The target was a sulfotransferase from Cyanophyceae.

Target sequence: MVNILERIQNRIQKTSKQFQRPSTLKIFGIGTLKTGTTTLGAALEKLGFNHTHEDREYLLSLVREDNLEKVYQWVDQYDSFEDWPWPLIYKELAVTYPKSRFILTTRENEEKWLRSMVKHSEKFGPTKGREMFFGHGAPQGNEVAYVDRYLQHNQEVRDYFKDQPDRLLEVCWEQGDDWEKLCSFLGLPLIEEEFPKVNTASNRINK

Starting minibinder sequence: HDDDDDDLDDDDIERRARRILASANRRRADDDDGDGGDFNIDDEDDFRDFLRFLRDNGYSSEDIIIAVIYYRRRKAQQ

Predicted starting complex, target first:
């Protein structure tokens, strides 16, 4: 009897946690790779969000199949997200989660981005996420398409949220953006911890 | 910065791109009878041929990145 009630209570408590916190605020990192998405994830975890960066290949497969309902079932379990597949579906996320906020991470310029991207792909090889987003699994032989898509994505995001400015934060960590900008956007007090600095070329999971 | 120590000092993209183009034009002329045309990097198809020439003739990833950035910035200035 106690075991049955305990199991029921655990299911209720898990469901209540999900609806009390993540259903009211979702935070999507929608920058491409090589823009400091791992830094964003580390920062959001330090702020206490239930952040996920798991199962990226599964989620990419769901997006490819246009099975967004299963993506939303995944999203309902967490507070914040980064990297794949969120840049692919930010418009659908904005409609489905009307209180969600989005963080566009960028590099200082497209040269620094392309240089990092080429170096990253030499180390990790082609990926499904790159194929879906850039049209090519690797930048070698496709550098113009990669740069064009990177710049196009960033501009499309800015255009989409121009009438919803409280929903989008654009950051460039290498230009000195840190806790002050991030916490202000999220309506949170500054924290006294060092801002995370994660080397994205050596620390990123291949996606 | 956020990923590695290989960031190029970025003050001379145009100068480096012009050197790469001049080098490629000279090598192309050496493979022809000397009256061959220069690469016209303002033409999209000719720029694609230029990048292919760089790959096929042992130019580095760095040279290719410089050429691509120069092309993109030139187009943006129109």
């Amino acid at each position: 009897m106690v075991n049955i009630l305990e199991r029921i209570q655990n299911r209720i408590q898990k469901t209540s946690k999900q609806f009390q916190r993540p259903s009211t605020l979702k935070i999507f990192g929608i920058g491409t790779l090589k823009t400091g998405t791992t830094t964003l994830g580390a920062a959001l975890e330090k702020l206490g969000f239930n952040h996920t960066h798991e199962d990226r290949e599964y989620l990419l497969s769901l997006v490819r199949e246009d099975n967004l309902e299963k993506v939303y079932q995944w999203v309902d379990q967490y507070d914040s997200f980064e990297d794949w597949p969120w840049p692919l579906i930010y418009k659908e996320l904005a409609v489905t989660y009307p209180k969600s906020r989005f963080i566009l991470t960028t590099r200082e310029n497209e040269e620094k981005w392309l240089r990092s991207m080429v170096k990253h792909s030499e180390k990790f090889g082609p990926t499904k996420g790159r194929e879906m987003f850039f049209g090519h699994g690797a930048p070698q032989g496709n550098e113009v398409a990669y740069v064009d898509r990177y710049l196009q994505h960033n501009q499309e995001v800015r255009d989409y949220f121009k009438d919803q400015p409280d929903r989008l934060l654009e950051v460039c960590w290498e230009q000195g953006d840190d806790w002050e900008k991030l916490c202000s956007f999220l309506g949170l007090p500054l924290i006294e911890e060092e801002f995370p600095k994660v080397n994205t070329a050596s620390n990123r999971i291949n996606k | 910065h956020d990923d590695d120590d290989d960031d190029l000092d970025d003050d001379d993209i145009e100068r480096r791109a012009r050197r790469i183009l001049a080098s490629a034009n000279r090598r192309r002329a050496d493979d022809d009878d000397g009256d061959g045309g220069d690469f016209n990097i303002d033409d999209e198809d000719d720029f694609r041929d230029f990048l292919r020439f760089l790959r096929d003739n042992g130019y580095s990833s760095e040279d290719i990145i410089i050429a691509v950035i120069y092309y993109r910035r030139r187009k943006a200035q129109q």

All structures and mutation outcomes described here were computed predictions, not measurements.

The first variant, H1S+L51N, scored below the starting design, which served as the reference. Binder H1, in a loop, had only grazed target E174, and L51, in the binder's second helix, had made no consistent contact. The mutated binder could not be placed reliably on the target, and neither mutation could be blamed separately.

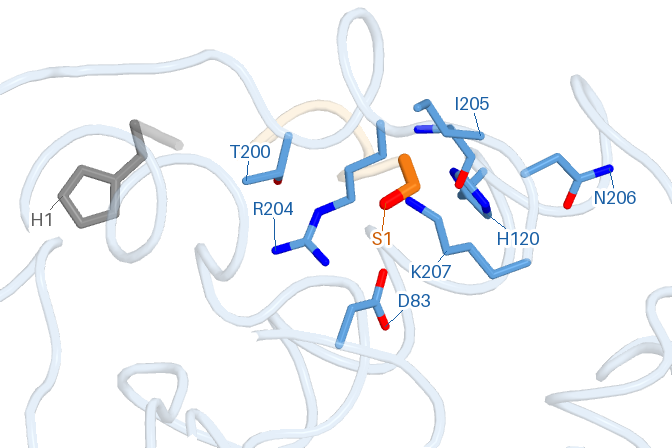
H1S overlaid on the reference pose near target H120, R204 and K207, with the old side chain gray, the new one orange and target residues blue. In every panel, a dashed line is a polar contact in that particular model; the text follows the consensus of the predictions, so the two can differ.

I69A was predicted to bind worse than the reference. From the binder's third helix, I69 had rested against target E110 and E111, whose side chains offer nonpolar carbons as well as charged tips. Alanine probably covered too little of that surface, although the variant's position was uncertain.

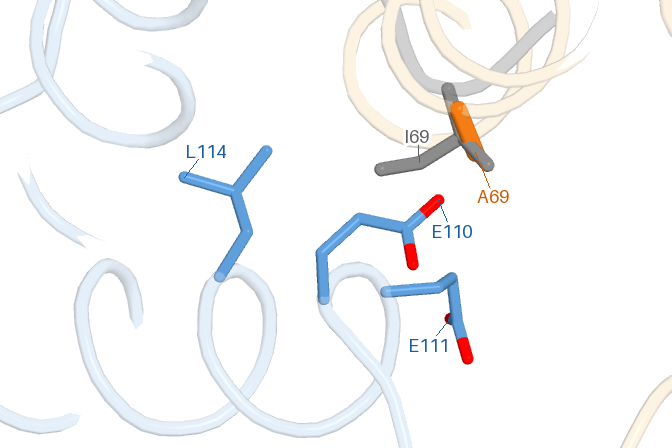
I69A beside target E110, E111 and L114.

L8F was predicted to be harmless, scoring about level with the reference. The loop leucine had brushed target E111 and R115, whereas the larger phenylalanine packed against E111. That closer contact brought no clear benefit, and the mutation was not kept.

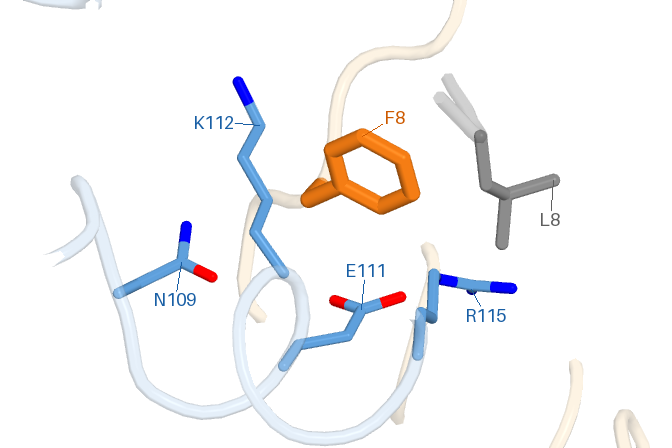
L8F near target N109, E111, K112 and R115, with the old binder overlaid on the new pose.

With R55L, the modelled interaction got weaker. Binder R55, in the second helix, had formed a salt bridge with target E143, which uncharged leucine could not replace. Losing a polar partner for E143 was a plausible cause, but no dependable pose emerged to confirm it.

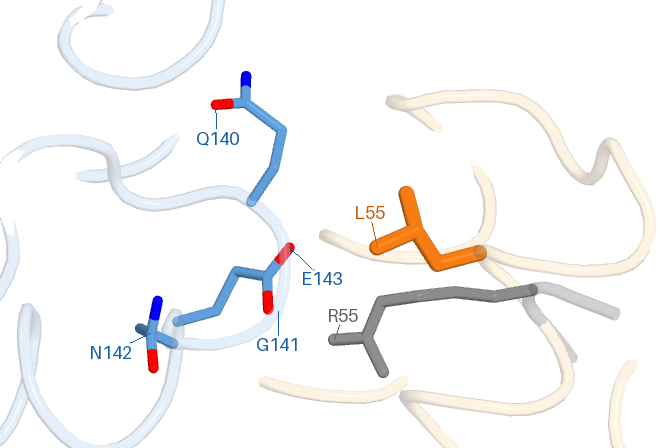
R55L beside target Q140, G141, N142 and E143.

I65E was a poorer predicted binder than the reference. Binder I65, in the third helix, had nestled against target L114, R115 and V118. The new contacts were unresolved, but burying a charge against leucine and valine would be expected to be costly.

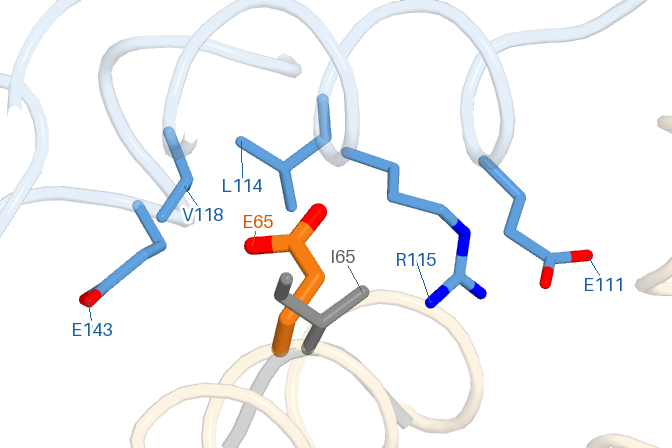
I65E overlaid on the reference pose near target L114, R115 and V118.

V68I also scored below the reference. Binder V68, roughly a helical turn beyond I65, had fitted among target L114, E143 and V144. Isoleucine added just one carbon, yet the binder no longer docked convincingly, suggesting a site with little spare room.

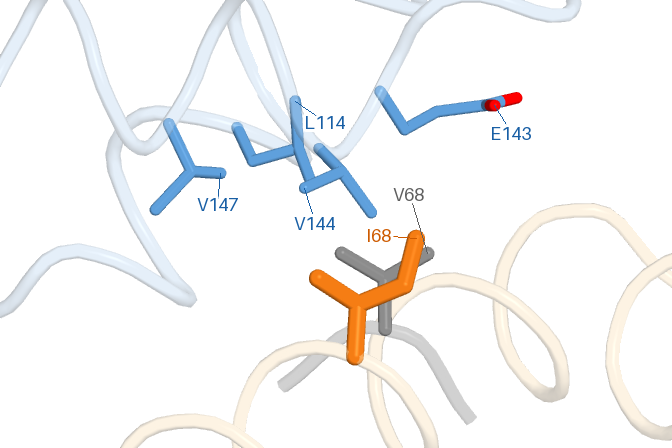
V68I among target L114, E143, V144 and V147.

D9S left predicted binding essentially unchanged and was not retained. Neither aspartate nor serine held a lasting target contact from this position in the binder's first helix, although the overall pose shifted.

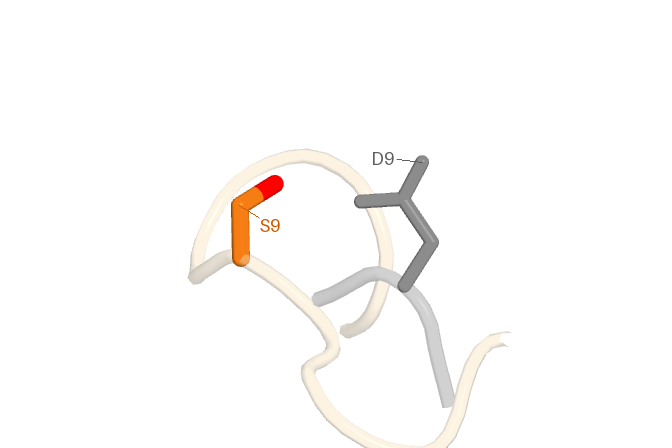
D9S with the old binder overlaid on the new pose and no target residue close enough to draw.

F47Y+I69L was predicted to be harmful. Binder F47, in the second helix, had lightly touched target V144, while I69 had lain against target E110 and E111. The variant had no trustworthy pose, and the cause could have been tyrosine's added hydroxyl, leucine's different branching or both.

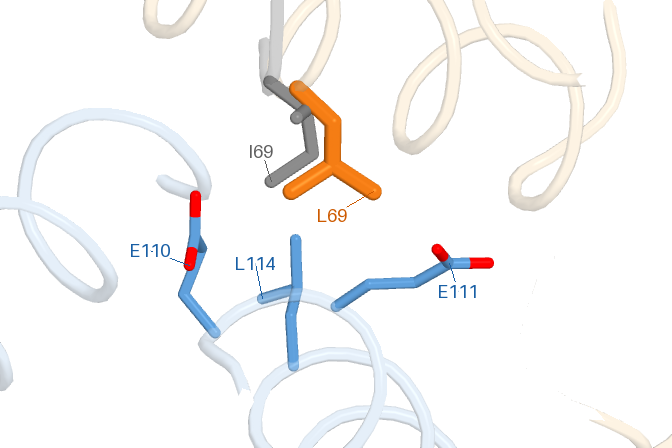
I69L beside target E110, E111 and L114.

R72F was predicted to bind better and became the new reference. In the binder's third helix, arginine had packed against target V147 and formed a salt bridge with D148. Phenylalanine gave up that bridge but covered target V144, V147, D148 and L151, and binder R73 gained a salt bridge to target E111. An aromatic ring apparently suited this largely hydrophobic patch better than a charged side chain did.

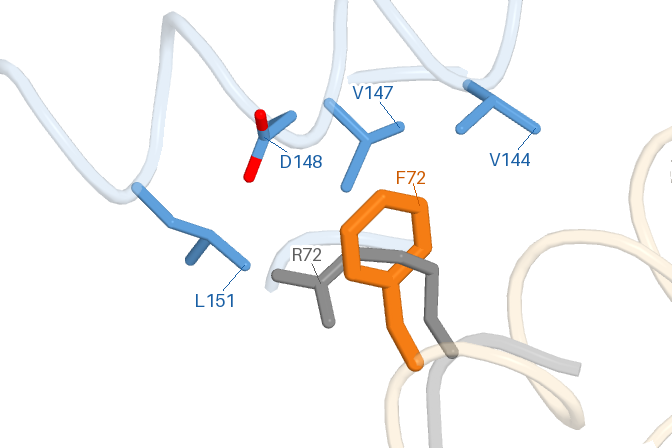
R72F beside target V144, V147, D148 and L151.

D7T+L51N scored far below the R72F reference. Binder D7, in a loop, had leaned on target K112 while close to the like charges of E108 and E111, and binder L51 had skimmed target V144. Removing the aspartate might have been expected to ease repulsion, so the old contacts did not readily explain so large a loss, and the new ones could not be assigned.

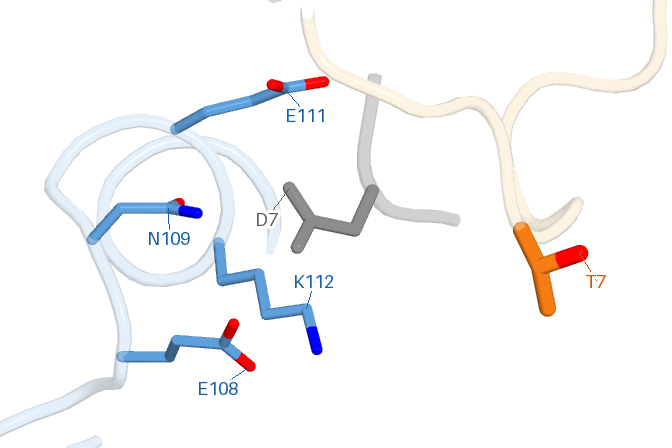
D7T overlaid on the reference pose near target E108, N109, E111 and K112.

The modelled interaction weakened with I66Y. Binder I66, in the third helix, had made only glancing contact with target R115. The bulkier tyrosine may have disturbed nearby packing, but with the variant's placement in doubt, the cause stayed unclear.

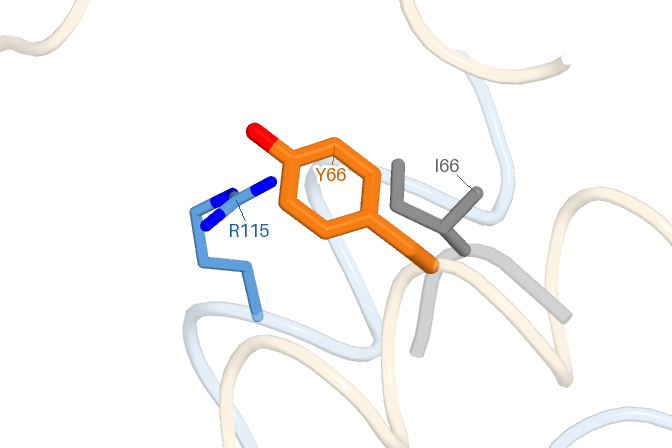
I66Y beside target R115.

E62D scored on a par with the reference and was not carried forward. From the binder's third helix, the shorter aspartate preserved glutamate's salt bridge to target R115, suggesting that either acid could serve. Binder R73 lost its bridge to target E111 without an evident net cost.

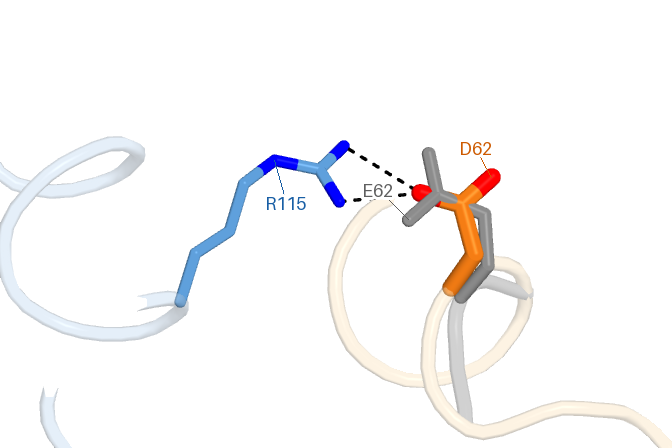
E62D beside target R115.

L8H+F47V was a better predicted binder, and both mutations joined R72F in the reference. Histidine lost the loop leucine's faint contacts with target E111 and R115, and valine only grazed target V144, where phenylalanine had packed. Binder Y71 picked up packing against V144 as binder V68 lost it, and binder E44 came near the like charge of target D148. These contacts did not clearly explain the gain, and neither mutation could be credited alone.

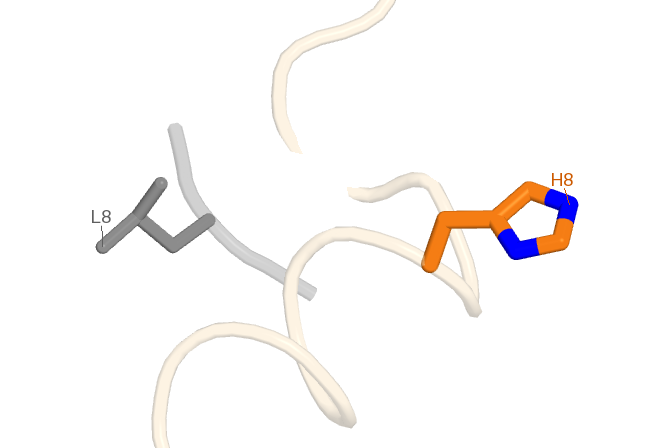
L8H with the old binder overlaid on the new pose and no target residue within drawing range.

I65K was predicted to bind far worse than this reference. It removed the isoleucine that had packed against target L114, R115 and V118, and left no credible pose. Both charges had now fared poorly at binder position 65, pointing to a need for a hydrophobic side chain. Lysine may also have been repelled by R115.

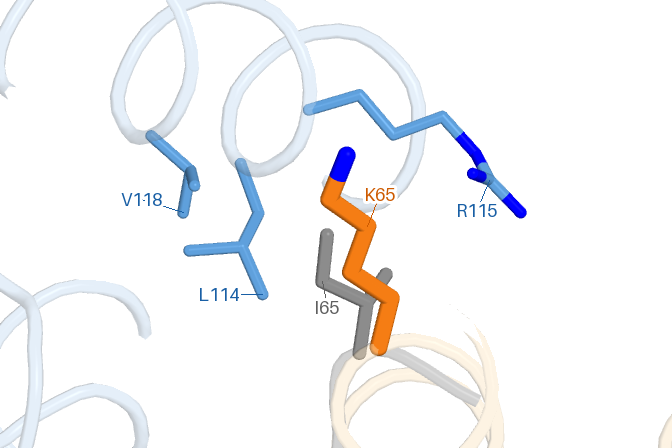
I65K overlaid on the reference pose near target L114, R115 and V118.

E62R made the modelled interaction much weaker. Binder E62 had paired with target R115, and arginine put a positive charge in its place. The resulting arrangement was uncertain, but alongside the neutral outcome of E62D, this suggested that negative charge mattered more here than exact length.

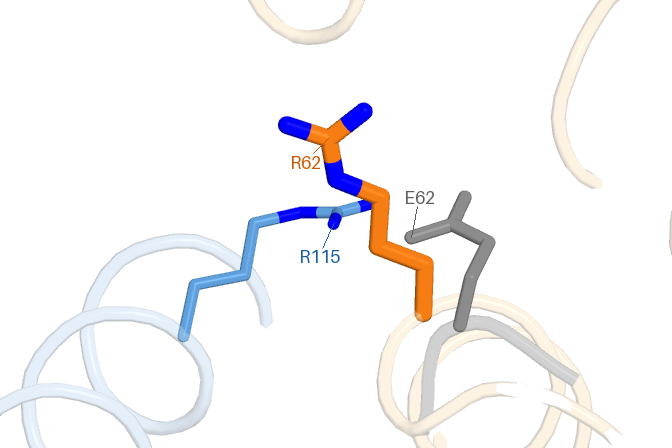
E62R beside target R115.

L51N alone scored far above the reference and was carried forward. Where leucine had scarcely reached target V144, asparagine packed against it and hydrogen-bonded to the backbone of target E143 and V144, with a further hydrogen bond to E143. Its amide, both a donor and an acceptor, probably satisfied polar groups that leucine could not. Binder V47 and R48 gained packing against V144, and R48 also against target A145. Two like-charge encounters disappeared, binder R16 with target R115 and binder E44 with target D148, as did binder R55's salt bridge to E143.

The same mutation had appeared in two poorer predicted binders. Those carried H1S or D7T and lacked L8H+F47V, so either the accompanying mutations or the background could have made the difference. One possibility was that the smaller V47, a helical turn away, let N51 approach the target.

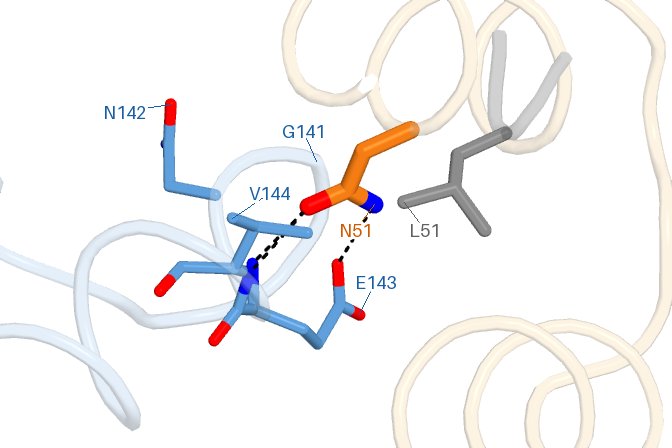
L51N beside target G141, N142, E143 and V144.

D7T+N25A was predicted to be harmful. Neither binder position, 7 in a loop or 25 in the first helix, held a persistent target contact before or after. Binder N51 gained packing against target N142, so the contacts did not account for the decline.

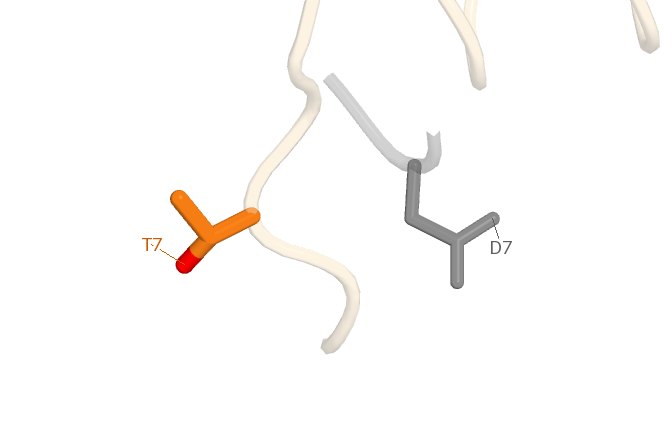
D7T with the old binder overlaid on the new pose and no target residue near enough to show.

The best design overall carried L8H+F47V+L51N+R72F. It was predicted to bind far better than the starting design, with a confidently modelled interface.

Final sequence: HDDDDDDHDDDDIERRARRILASANRRRADDDDGDGGDFNIDDEDDVRDFNRFLRDNGYSSEDIIIAVIYYFRRKAQQ

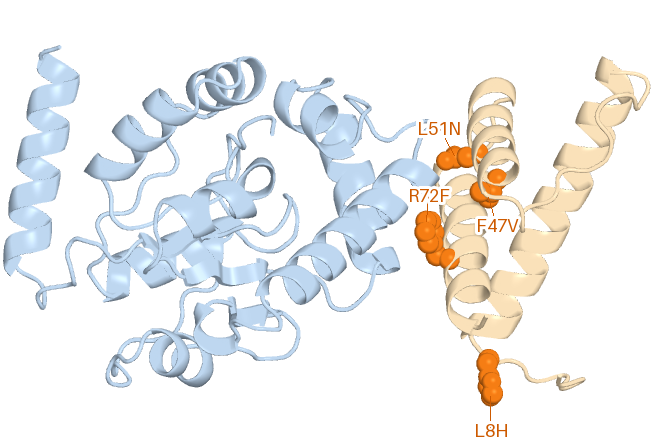
The whole final complex, with the target pale blue, the binder pale orange and side chains that differ from the start as orange spheres.

Taken together, the predictions favored a hydrophobic face on the binder's third helix: I65 against target L114, R115 and V118; a compact V68 against L114, E143 and V144; I69 against E110 and E111; and an aromatic F72 across V144, V147, D148 and L151. On the second helix, they favored asparagine at position 51, hydrogen-bonding to target E143 and V144, at least with L8H+F47V present. They also favored an acid, either glutamate or aspartate, at binder position 62 opposite target R115.

Other polar contacts surrounded these positions, though their contributions were never tested separately. Binder R48 and K75 formed salt bridges with target D148, as did binder R73 with target E111, while binder R52 and S61 hydrogen-bonded to target N142 and E122, respectively.

In the backgrounds tried, the predictions disfavored either charge at binder position 65, a positive charge at 62, alanine at 69, leucine at 55, and the added bulk of tyrosine at 66 or isoleucine at 68.